Target, peptidylprolyl isomerase: MIEGTGASPTVSDTVEVHYHGTLTDGTVFDSSVDRGATIKFGLGQVIKGWQEGLAMMKEGGKATLVIPSELAYGDNGSGGAVPPGATLKFEVELFKVNP
Starting binder, an antibody Fv with heavy chain (HC) and light chain (LC): VH: QVQLPESGPRLVKPSETLSLTCSVSGESINRLILAWTWIRQHPGKGLEWIGNILHNGETNYSPSLKTRLTISIDTSKNQFYLRLNSATAADTAVYYCARGWIIHGLRGPYIGLMDVWGQGTTVTVSS VL: DIVMTQSPLSLPVTPGEPASISCRSSQSVNDSDGNNYLDWYLQKPGQSPQLLIYLASNRFSGVPDRFSGSGSGTYFTLKISRVEAEDVGVYYCMQSVHNTGTFGQGTKVEIK

This is the structural model for those sequences.
């Protein structure tokens, strides 16, 4: 975990990140790092675990988020790649708040 | 460098099956976060999305083509395939394969972001 | 089926001037999650299409910052702040909500 020095985002903010998401067995299910480009999200428009986790970060920071299914995709999962009940692990790097 | 050359017969007779191969190089096709996609472009026209296939064989098909369409994958050969039954002259087009990505949104996956395309291969359906 | 309608279909431009292309969907491409499942592609003459914008407003790696995307729900815009000669070609919007794709009919941008 690397603490950043800039602003912390709120749910009304847009964030620019790299992320690398794995299941508990290490299987990659989603990754901006693998795509080779950062992505911008409205923080209020992502899963709850991200909203909580990124709100604790500052610009320039890097963290590992371990998100239980209740704060992620729950019993429904997502697209076959995220099974029902899955706990998700994300490596997240926060580049900018409101880029 | 990831490359996606398309190959297969350039001339298909009406009522026969149009069959194409996309050979993936520079990357394993067996990746859970990717979607392998077919697109075509009729002469002088725009792009038409055909369908995609995931590493596990799961497919999504254009509703207009689904009754004639089979997309398949062979991870051991690093290839995926297009099969379109009962070809007609209306199937004459340039066919592209493309790599897409799965991004998990709040309620489900987004499958798009086609960042690598093949060069395209022209298929003519004619007697 | 979601129908994507682009406007204009033909857009002659002078280099250095701005350009704007719109894309309208018959149904919302915002899947109640706040994300808009809408991409933009450019097909330059004689080339395969290339990705410009994904999720309505994210510029793909290597795409010049003169390109920007905006919009939500059923109406989206691609803007080029200052058109360059290399920007000629056909621009397509594409929706991918609910795991199937549909392209718009294309907008041909050419130097007049």
């Amino acid at each position: 975990m690397i603490e950043g020095t800039g602003a912390s985002p709120t749910v009304s903010d847009t964030v620019e990140v790299h992320y690398h998401g794995t299941l508990t067995d290490g299987t990659v299910f989603d990754s901006s790092v693998d795509r080779g480009a950062t992505i911008k999200f409205g923080l209020g428009q992502v899963i709850k675990g991200w909203q909580e986790g990124l709100a604790m970060m500052k610009e320039g920071g890097k963290a590992t988020l371990v998100i239980p299914s209740e704060l992620a995709y729950g019993d429904n999962g997502s697209g076959g790649a995220v099974p029902p009940g899955a706990t998700l692990k994300f490596e997240v790097e926060l580049f900018k708040v409101n880029p | 460098q990831v490359q996606l050359p398309e190959s297969g017969p350039r001339l298909v007779k009406p009522s026969e099956t149009l069959s194409l191969t996309c050979s993936v190089s520079g990357e394993s096709i067996n990746r859970l976060i990717l979607a392998w996609t077919w697109i075509r472009q009729h002469p002088g026209k725009g792009l038409e999305w055909i369908g995609n296939i995931l590493h596990n064989g799961e497919t999504n098909y254009s509703p207009s083509l689904k009754t004639r369409l089979t997309i398949s994958i062979d991870t051991s050969k690093n290839q995926f395939y297009l099969r379109l039954n009962s070809a007609t002259a209306a199937d004459t087009a340039v066919y592209y394969c493309a790599r897409g990505w799965i991004i998990h949104g709040l309620r489900g996956p987004y499958i798009g972001l086609m960042d690598v395309w093949g060069q395209g291969t022209t298929v003519t359906v004619s007697s | 089926d979601i129908v994507m309608t682009q406007s204009p279909l033909s857009l002659p431009v002078t280099p250095g001037e701005p350009a704007s292309i719109s894309c309208r969907s018959s149904q919302s491409v915002n899947d109640s999650d706040g994300n808009n499942y809408l991409d933009w592609y450019l097909q330059k003459p004689g080339q395969s299409p290339q990705l410009l914008i994904y999720l309505a407003s994210n510029r793909f790696s290597g795409v010049p910052d003169r390109f920007s995307g905006s919009g939500s729900g059923t109406y989206f815009t691609l803007k080029i702040s200052r058109v360059e000669a290399e920007d000629v070609g056909v621009y397509y919007c594409m929706q991918s909500v609910h795991n199937t794709g549909t392209f718009g009919q294309g907008t041909k941008v050419e130097i007049k």

Where does the binder sit? The target is an enzyme that helps proline peptide bonds switch between cis and trans. The site combines a greasy, aromatic cluster (Tyr19, Phe41, Val46, Ile47, Trp50, Phe90) with charged residues (Asp30, Asp34, Arg35, Lys40) and a small-residue loop (Ser78 to Ala81). In the starting model, HC Arg31 forms a salt bridge with target Asp34, HC His104 contacts Phe29, Asp30 and Ser78, and LC Asn58 bonds to the backbone of Lys40. Binder residues are numbered sequentially along each chain.

All structures here are models, and whether a mutation strengthens, weakens or preserves binding was judged by computation, not by experiment. Each candidate is compared with the parent, the best design so far.

## Candidate 1: HC I33T

Comment on whether I33T, in CDR-H1 of HC, favours or disfavours binding to the target.

Prediction: It favours binding, and Thr33 passes into the new parent. Ile33 packs against target Val28, Phe29, Asp30 and Asp34; Thr33 keeps all but the Asp34 contact. A smaller, more polar side chain probably suits this partly acidic patch better.

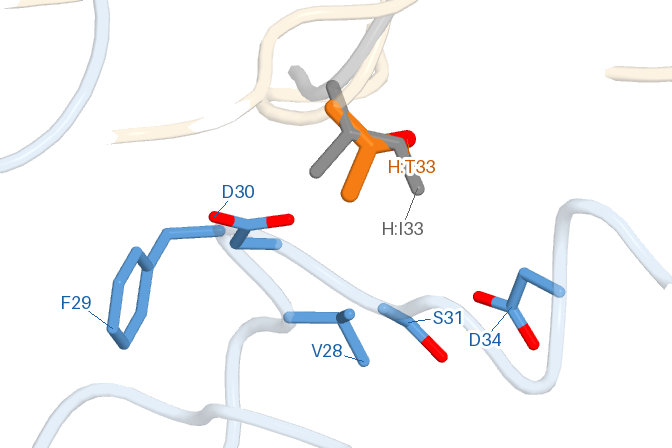
Close-up of HC I33T, old side chain in gray and new one in orange, with target residues Val28, Phe29, Asp30 and Asp34 in blue. Throughout, dashed lines are the polar contacts of just the one model drawn; some don't hold up in repeat predictions, and the text doesn't count them.

## Candidate 2: HC L32F, W101Q and H104T

Is the binding of the binder to the target lower or higher after L32F in CDR-H1 together with W101Q and H104T in CDR-H3, all in HC?

Prediction: Much lower, so the parent stays. In the parent, Leu32 packs on target Thr27, Phe29 and Ala81, Trp101 on Asp34 and Arg35, and His104 makes several hydrogen bonds around Phe29, Asp30, Tyr73 and Ser78. The model finds no reliable placement for the triple mutant, so its new contacts cannot be read. Losing the large aromatic Trp101 may contribute, but the three mutations are not separated here.

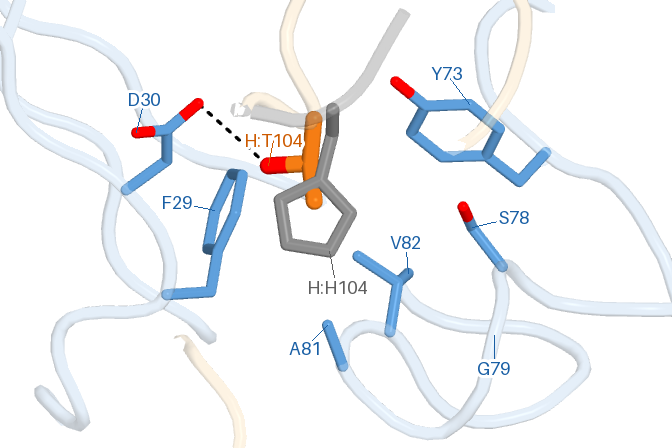
Close-up of HC H104T, with target residues Phe29, Asp30, Tyr73 and Ser78.

## Candidate 3: HC T33D, I103R and L106I

Relative to the parent, would T33D in CDR-H1 with I103R and L106I in CDR-H3, all in HC, be expected to raise or lower binding to the target?

Prediction: Lower it, by a large margin; the parent is kept. Thr33 lies against target Val28, Phe29 and Asp30, Ile103 against Arg35, and Leu106 against Ile47. The mutant has no trustworthy pose. One likely problem is like charges meeting: Asp33 would face Asp30, and Arg103 would face Arg35. No single mutation can be blamed.

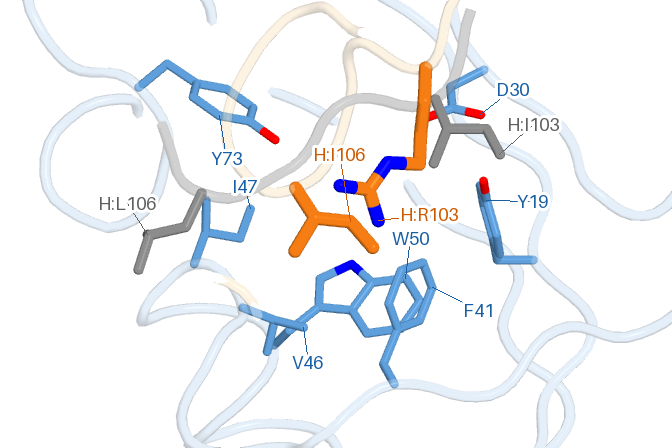
Close-up of HC L106I and I103R, laid onto the earlier design's pose, with target residues Asp30, Phe41, Ile47 and Tyr73 among those drawn.

## Candidate 4: HC H104T

Comment on whether H104T, in CDR-H3 of HC and this time on its own, favours or disfavours binding to the target.

Prediction: It disfavours binding, and His104 remains in the parent. Thr104 keeps the backbone hydrogen bonds to target Asp30 and Tyr73, and its side chain bonds to Asp30. It loses the side-chain bonds to Ser78 and to the backbone of Phe29, along with packing on Tyr73, Ser78 and Val82. LC Ser61 gains a bond to the backbone of Gly36, apparently too little to compensate. The shorter side chain probably reaches too little of the site.

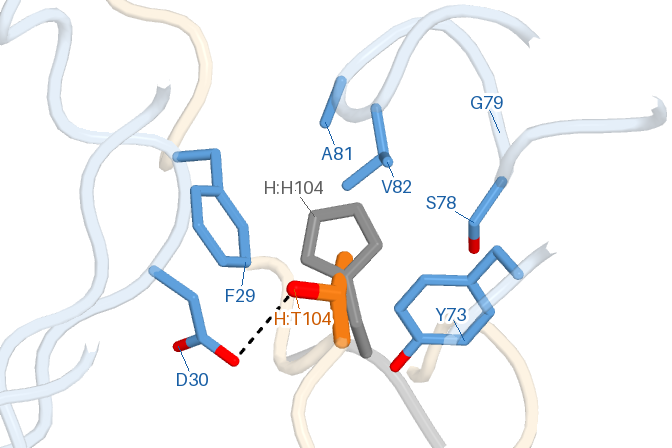
Close-up of HC H104T as a single mutation, with target residues Phe29, Asp30, Tyr73, Ser78 and Val82.

## Candidate 5: HC I102G and G105A, LC S32D

Is the binding of the binder to the target lower or higher after I102G and G105A in CDR-H3 of HC, with S32D in CDR-L1 of LC?

Prediction: Much lower; the parent is unchanged. Its contacts at these positions are modest: Ile102 only grazes target Asp30 and Arg35, Gly105 gives a backbone hydrogen bond to Tyr73, and LC Ser32 has no lasting contact. The mutant cannot be placed with confidence, and the parent's contacts do not explain so large a drop. Which mutation matters most stays open.

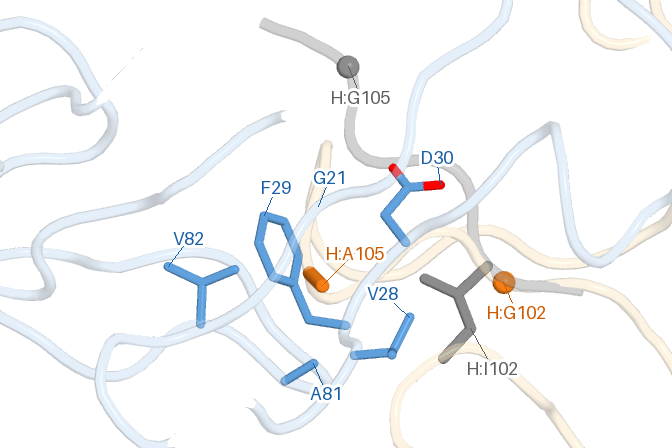
Close-up of HC G105A and I102G, laid onto the earlier design's pose, with target residues Val28, Phe29, Asp30 and Val82 among those drawn.

## Candidate 6: HC H104Q and G105L, LC N30T

Relative to the parent, would H104Q and G105L in CDR-H3 of HC, with N30T in CDR-L1 of LC, be expected to raise or lower binding to the target?

Prediction: Raise it, by a large margin. All three mutations enter the new parent. Gln104 keeps the side-chain bond to target Ser78, the backbone bonds to Asp30 and Tyr73, and packing on Phe29 and Asp30, though it gives up the bond to Phe29's backbone. Where Gly105 offered only a backbone bond to Tyr73, Leu105 packs on Tyr19, Phe41, Val46, Ile47, Trp50 and Phe90, and its backbone bonds to Asp30 and Ile47. HC Arg107 also gains packing on Ile47, while LC position 30 touches nothing steadily before or after. A greasy side chain among greasy residues is the likeliest source of the gain, though the mutations came together.

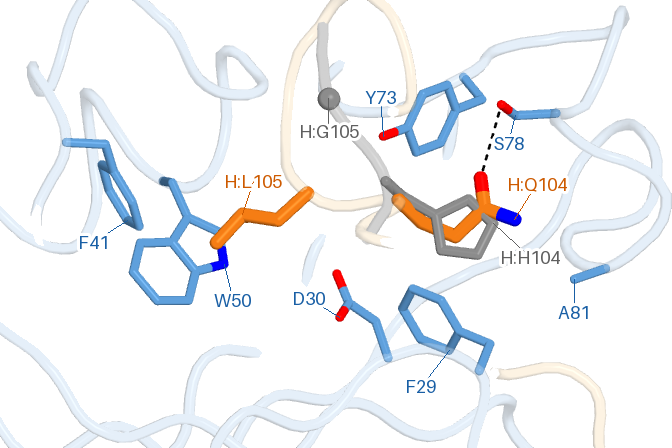
Close-up of HC H104Q and G105L, with target residues Phe29, Asp30, Phe41, Trp50, Tyr73 and Ser78.

## Candidate 7: HC I103L and L113H, LC Y54F

Comment on whether I103L and L113H in CDR-H3 of HC, with Y54F in the LC framework, favour or disfavour binding to the target.

Prediction: They do neither, and the parent stays. Leu103 packs on target Arg35 just as Ile103 does. His113 packs on Arg35, which Leu113 merely brushes. Phe54 rests on Ile39 as Tyr54 does, so the tyrosine hydroxyl appears dispensable. HC Arg107 loses its packing on Val46. Similar size and greasiness at 103 and 54 probably explain the small effect.

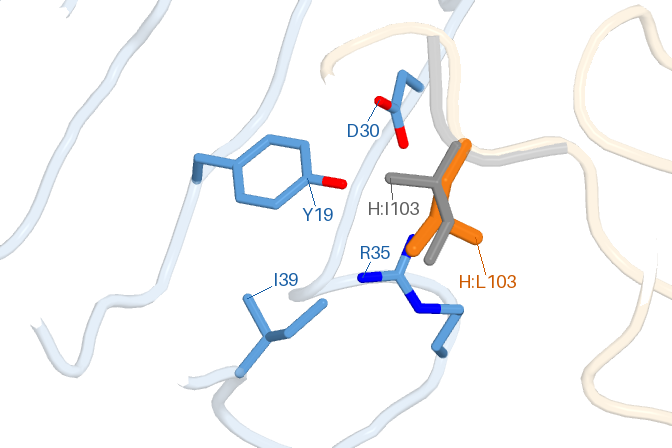
Close-up of HC I103L, with target residues Tyr19, Asp30, Arg35 and Ile39.

## Candidate 8: HC L54I and L113M, LC G34S

Is the binding of the binder to the target lower or higher after L54I in CDR-H2 and L113M in CDR-H3 of HC, with G34S in CDR-L1 of LC?

Prediction: Neither; essentially the same, so the parent is retained. HC residue 54 shifts from lightly touching target Gly79 to lightly touching Gly80, and Met113 packs on Arg35. LC residue 34 keeps its backbone bond to Gln45 whether it is Gly or Ser. HC His55 gains a bond to the backbone of Gly80. These are small adjustments at the rim, in keeping with a flat result.

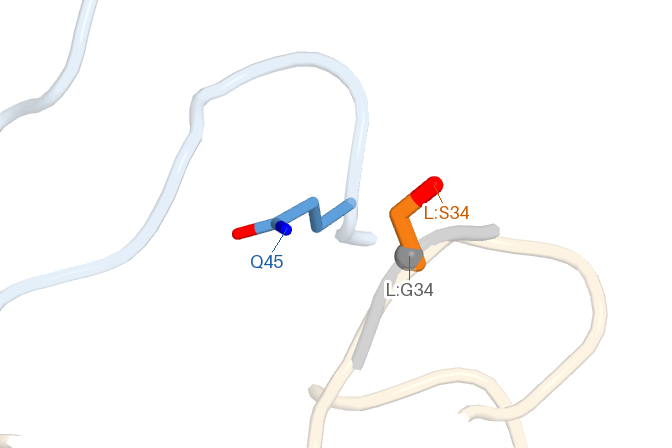
Close-up of LC G34S, with target residue Gln45.

## Candidate 9: HC L32P

Relative to the parent, would L32P, in CDR-H1 of HC, be expected to raise or lower binding to the target?

Prediction: Neither; it would likely leave binding unchanged, and the parent keeps Leu32. Leu32 packs on target Thr27, Phe29 and Ala81, whereas Pro32 makes only slight contact with Thr27, Val28 and Ala81. The packing given up here seems to be worth little.

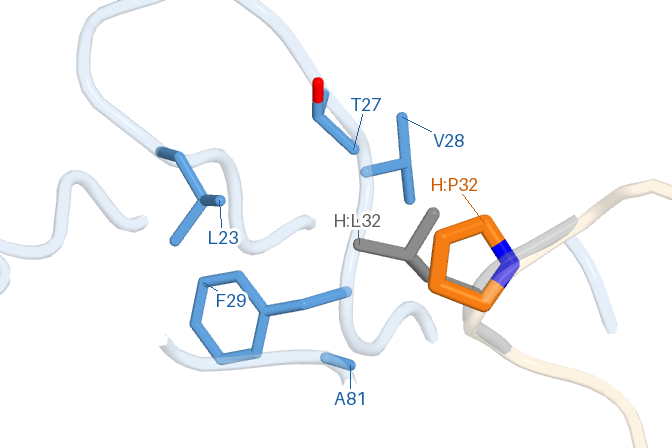
Close-up of HC L32P, with target residues Thr27, Val28, Phe29 and Ala81.

## Candidate 10: LC G34T

Comment on whether G34T, in CDR-L1 of LC, favours or disfavours binding to the target.

Prediction: It does neither, and Gly34 stays in the parent. Gly34 gives target Gln45 a backbone hydrogen bond; Thr34 loses it and only skims that residue. This bond is probably not critical to the modelled interface.

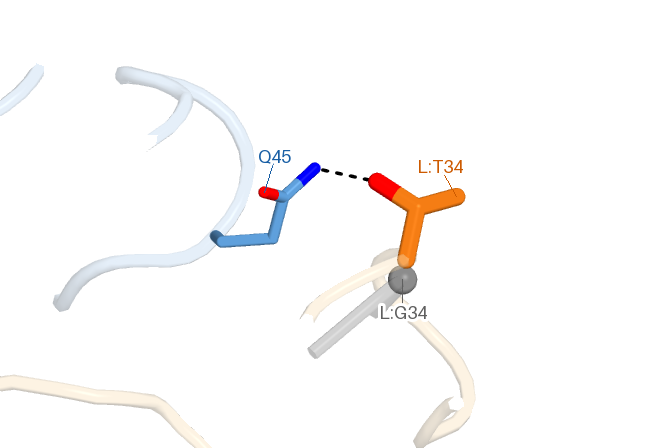
Close-up of LC G34T, with target residue Gln45.

## Candidate 11: HC L32Y and L105A, LC S61R

Is the binding of the binder to the target lower or higher after L32Y in CDR-H1 and L105A in CDR-H3 of HC, with S61R in CDR-L2 of LC?

Prediction: Neither; about the same, and the parent is not replaced. Ala105 still packs on target Tyr19, Phe41 and Trp50 and keeps both backbone bonds, but loses Val46, Ile47 and Phe90. Tyr32 packs on Thr27 and Ala81. LC Arg61 bonds to the backbone of Arg35 and packs on Gly36. Elsewhere in HC, Ile103 and Leu106 gain packing on Phe41, and Pro109 on Tyr73. These gains may offset the smaller side chain at 105, but the mixture cannot prove it.

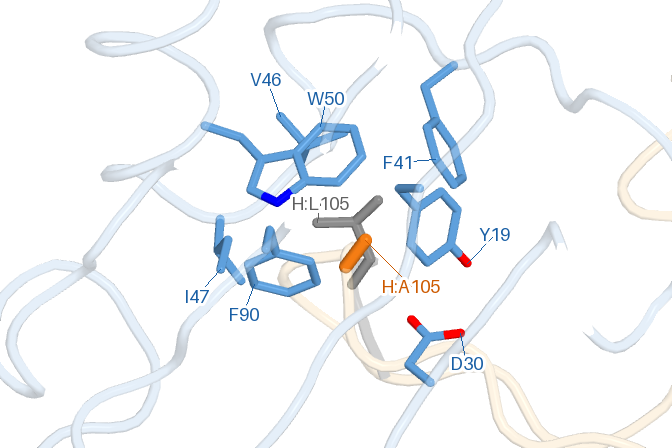
Close-up of HC L105A, with target residues Tyr19, Phe41, Val46, Ile47, Trp50 and Phe90.

## Candidate 12: HC L113D

Relative to the parent, would L113D, in CDR-H3 of HC, be expected to raise or lower binding to the target?

Prediction: Lower it, most likely; Leu113 stays. Both Leu113 and Asp113 make only slight contact with target Arg35, so the contacts do not explain the loss. Opposite charges might have been expected to help, yet no salt bridge appears in the model.

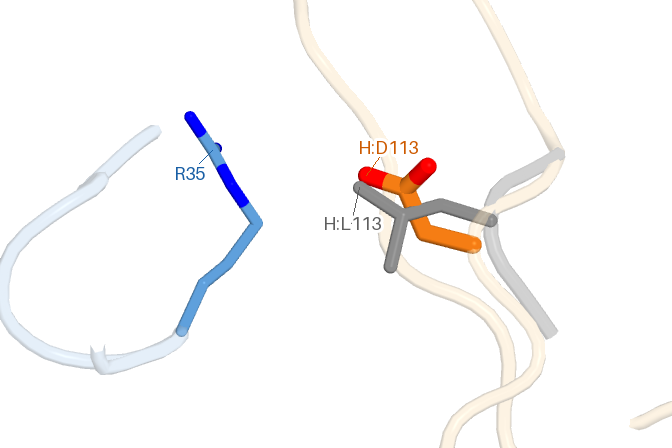
Close-up of HC L113D, with target residue Arg35.

## Candidate 13: HC L105F and R107K, LC N58S

Comment on whether L105F and R107K in CDR-H3 of HC, with N58S in CDR-L2 of LC, favour or disfavour binding to the target.

Prediction: They strongly disfavour binding, and the parent stands. Phe105 keeps the backbone bonds and most of the greasy contacts, adding target Ile39 but losing Ile47. Lys107 gains a bond to the backbone of Gly44 and also loses Ile47. LC Ser58 loses Asn58's side-chain bond to the backbone of Lys40. New contacts from HC Leu113 to Arg35 and LC Asn35 to Gln45 do not rescue the design. The shorter Ser58 may be part of the problem, but the cause is not isolated.

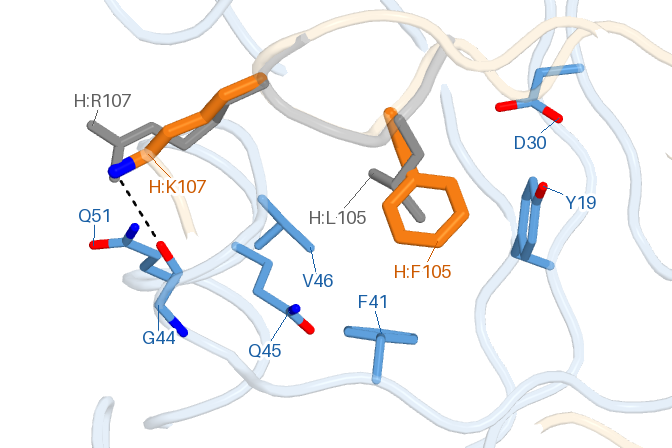
Close-up of HC L105F and R107K, with target residues Tyr19, Phe41, Gly44, Gln45 and Val46.

## Candidate 14: LC N35Q

Is the binding of the binder to the target lower or higher after N35Q, in CDR-L1 of LC?

Prediction: Neither; essentially the same, so Asn35 remains. Asn35 packs on target Gln45 and bonds to its backbone. Gln35 packs there too and still bonds to Gln45, though no longer to the backbone. Both side chains carry an amide, which probably explains the tolerance.

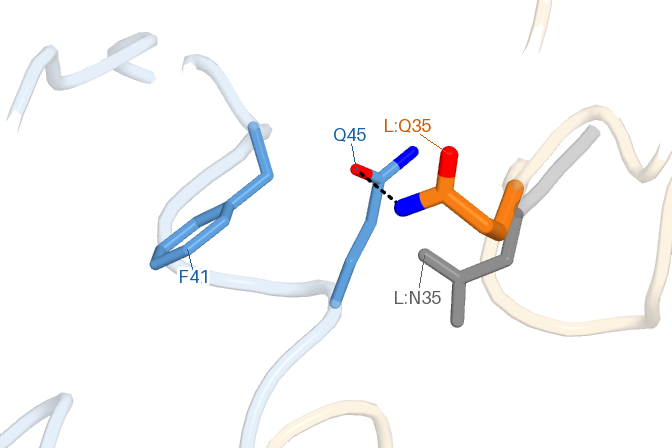
Close-up of LC N35Q, with target residues Phe41 and Gln45.

## Candidate 15: HC L32P, LC Y54F and T100I

Relative to the parent, would L32P in CDR-H1 of HC, with Y54F in the framework and T100I in CDR-L3 of LC, be expected to raise or lower binding to the target?

Prediction: Raise it, most likely, and all three mutations join the new parent. Pro32 again only grazes target Thr27, Val28 and Ala81, Phe54 still packs on Ile39, and LC position 100 has no steady contact before or after. HC Gln104 gains packing on Ser78, while Leu105 loses Phe90 and Arg107 loses Val46. L32P alone was neutral, so the gain comes from another mutation or the combination; the contacts do not say which.

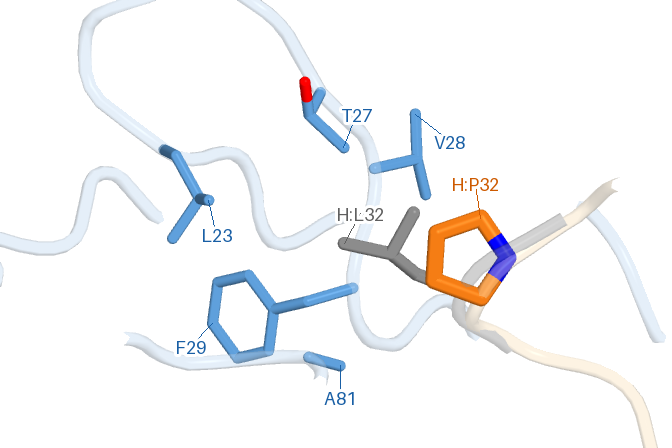
Close-up of HC L32P in the triple mutant, with target residues Thr27, Val28, Phe29 and Ala81.

## Candidate 16: HC P32L

Comment on whether P32L, which restores the original leucine in CDR-H1 of HC, favours or disfavours binding to the target.

Prediction: It does neither, and the parent keeps Pro32. Leu32 recovers packing on target Thr27, Phe29 and Ala81, but HC Gln104 loses its packing on Ser78. As before, position 32 seems to have little influence.

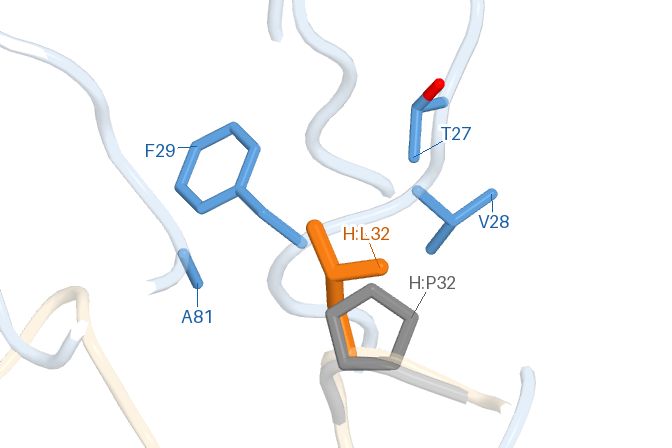
Close-up of HC P32L, with target residues Thr27, Val28, Phe29 and Ala81.

## Candidate 17: HC T33L, LC L55V and N58M

Is the binding of the binder to the target lower or higher after T33L in CDR-H1 of HC, with L55V and N58M in CDR-L2 of LC?

Prediction: Much lower, and the parent is kept. Leu33 holds target Val28 and Phe29 and adds Asp30. LC Val55 loses a faint touch on Ile39. LC Met58 packs on Lys40 but loses Ile39 and the bond to Lys40's backbone. HC Ile103 and Leu106 gain Phe41, and Leu105 gains Phe90, while HC Gln104 loses Ser78 and LC Asp33 loses Gln45. Methionine cannot replace asparagine's side-chain hydrogen bond, a plausible part of the loss, though the three mutations are not separated.

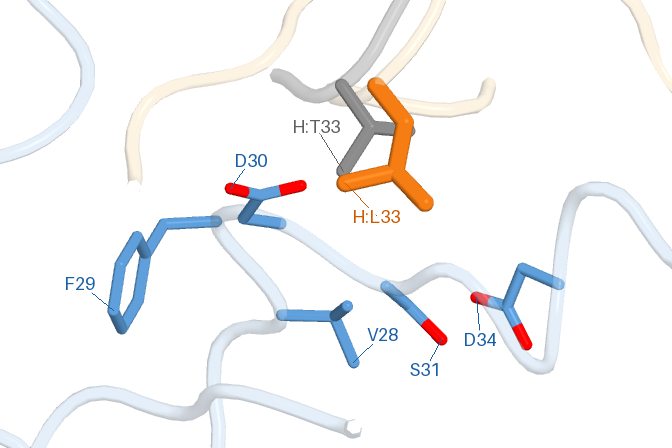
Close-up of HC T33L, with target residues Val28, Phe29, Asp30 and Asp34.

## The best design

Which design leads? The parent set by candidate 15, predicted to bind far better than the starting design. It carries L32P, I33T, H104Q and G105L in HC, and N30T, Y54F and T100I in LC.

Final binder, HC and LC: VH: QVQLPESGPRLVKPSETLSLTCSVSGESINRPTLAWTWIRQHPGKGLEWIGNILHNGETNYSPSLKTRLTISIDTSKNQFYLRLNSATAADTAVYYCARGWIIQLLRGPYIGLMDVWGQGTTVTVSS VL: DIVMTQSPLSLPVTPGEPASISCRSSQSVTDSDGNNYLDWYLQKPGQSPQLLIFLASNRFSGVPDRFSGSGSGTYFTLKISRVEAEDVGVYYCMQSVHNIGTFGQGTKVEIK

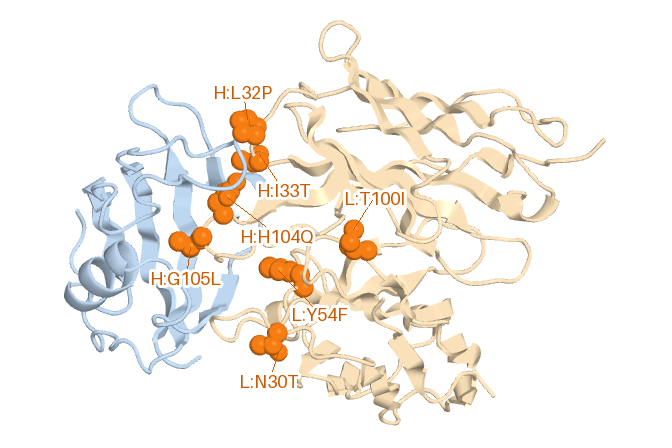
The whole final complex, target in pale blue and binder in pale orange, with side chains that differ from the start shown as orange spheres.

## What this target wants from a binder

Which positions carry the interface, and what does each need? The predictions favor a medium-sized greasy residue at HC 105, set among Tyr19, Phe41, Val46, Ile47 and Trp50. Leucine arrived with the largest gain; alanine was tolerated in a mixed candidate, and phenylalanine appeared in a much weaker one. HC 104 favors a polar side chain long enough to bond to Ser78; threonine alone was worse. HC 33 favors small, polar threonine over isoleucine, while aspartate and leucine there appeared only in candidates that fell sharply.

On the light chain, Asn58 looks worth keeping for its bond to Lys40's backbone: serine and methionine both lost it in much weaker candidates, though never alone. Position 54 needs an aromatic ring on Ile39, with or without the hydroxyl. HC Arg31, paired with Asp34, was never varied, so its value is untested.

Where is there freedom? HC 32 accepts leucine or proline, LC 34 accepts glycine or threonine, and LC 35 accepts asparagine or glutamine, all with little predicted change.

What should be avoided? Aspartate at HC 113 is disfavoured, even beside Arg35. Arginine at HC 103 and glutamine in place of HC Trp101 are doubtful, since each was seen only within a failing group.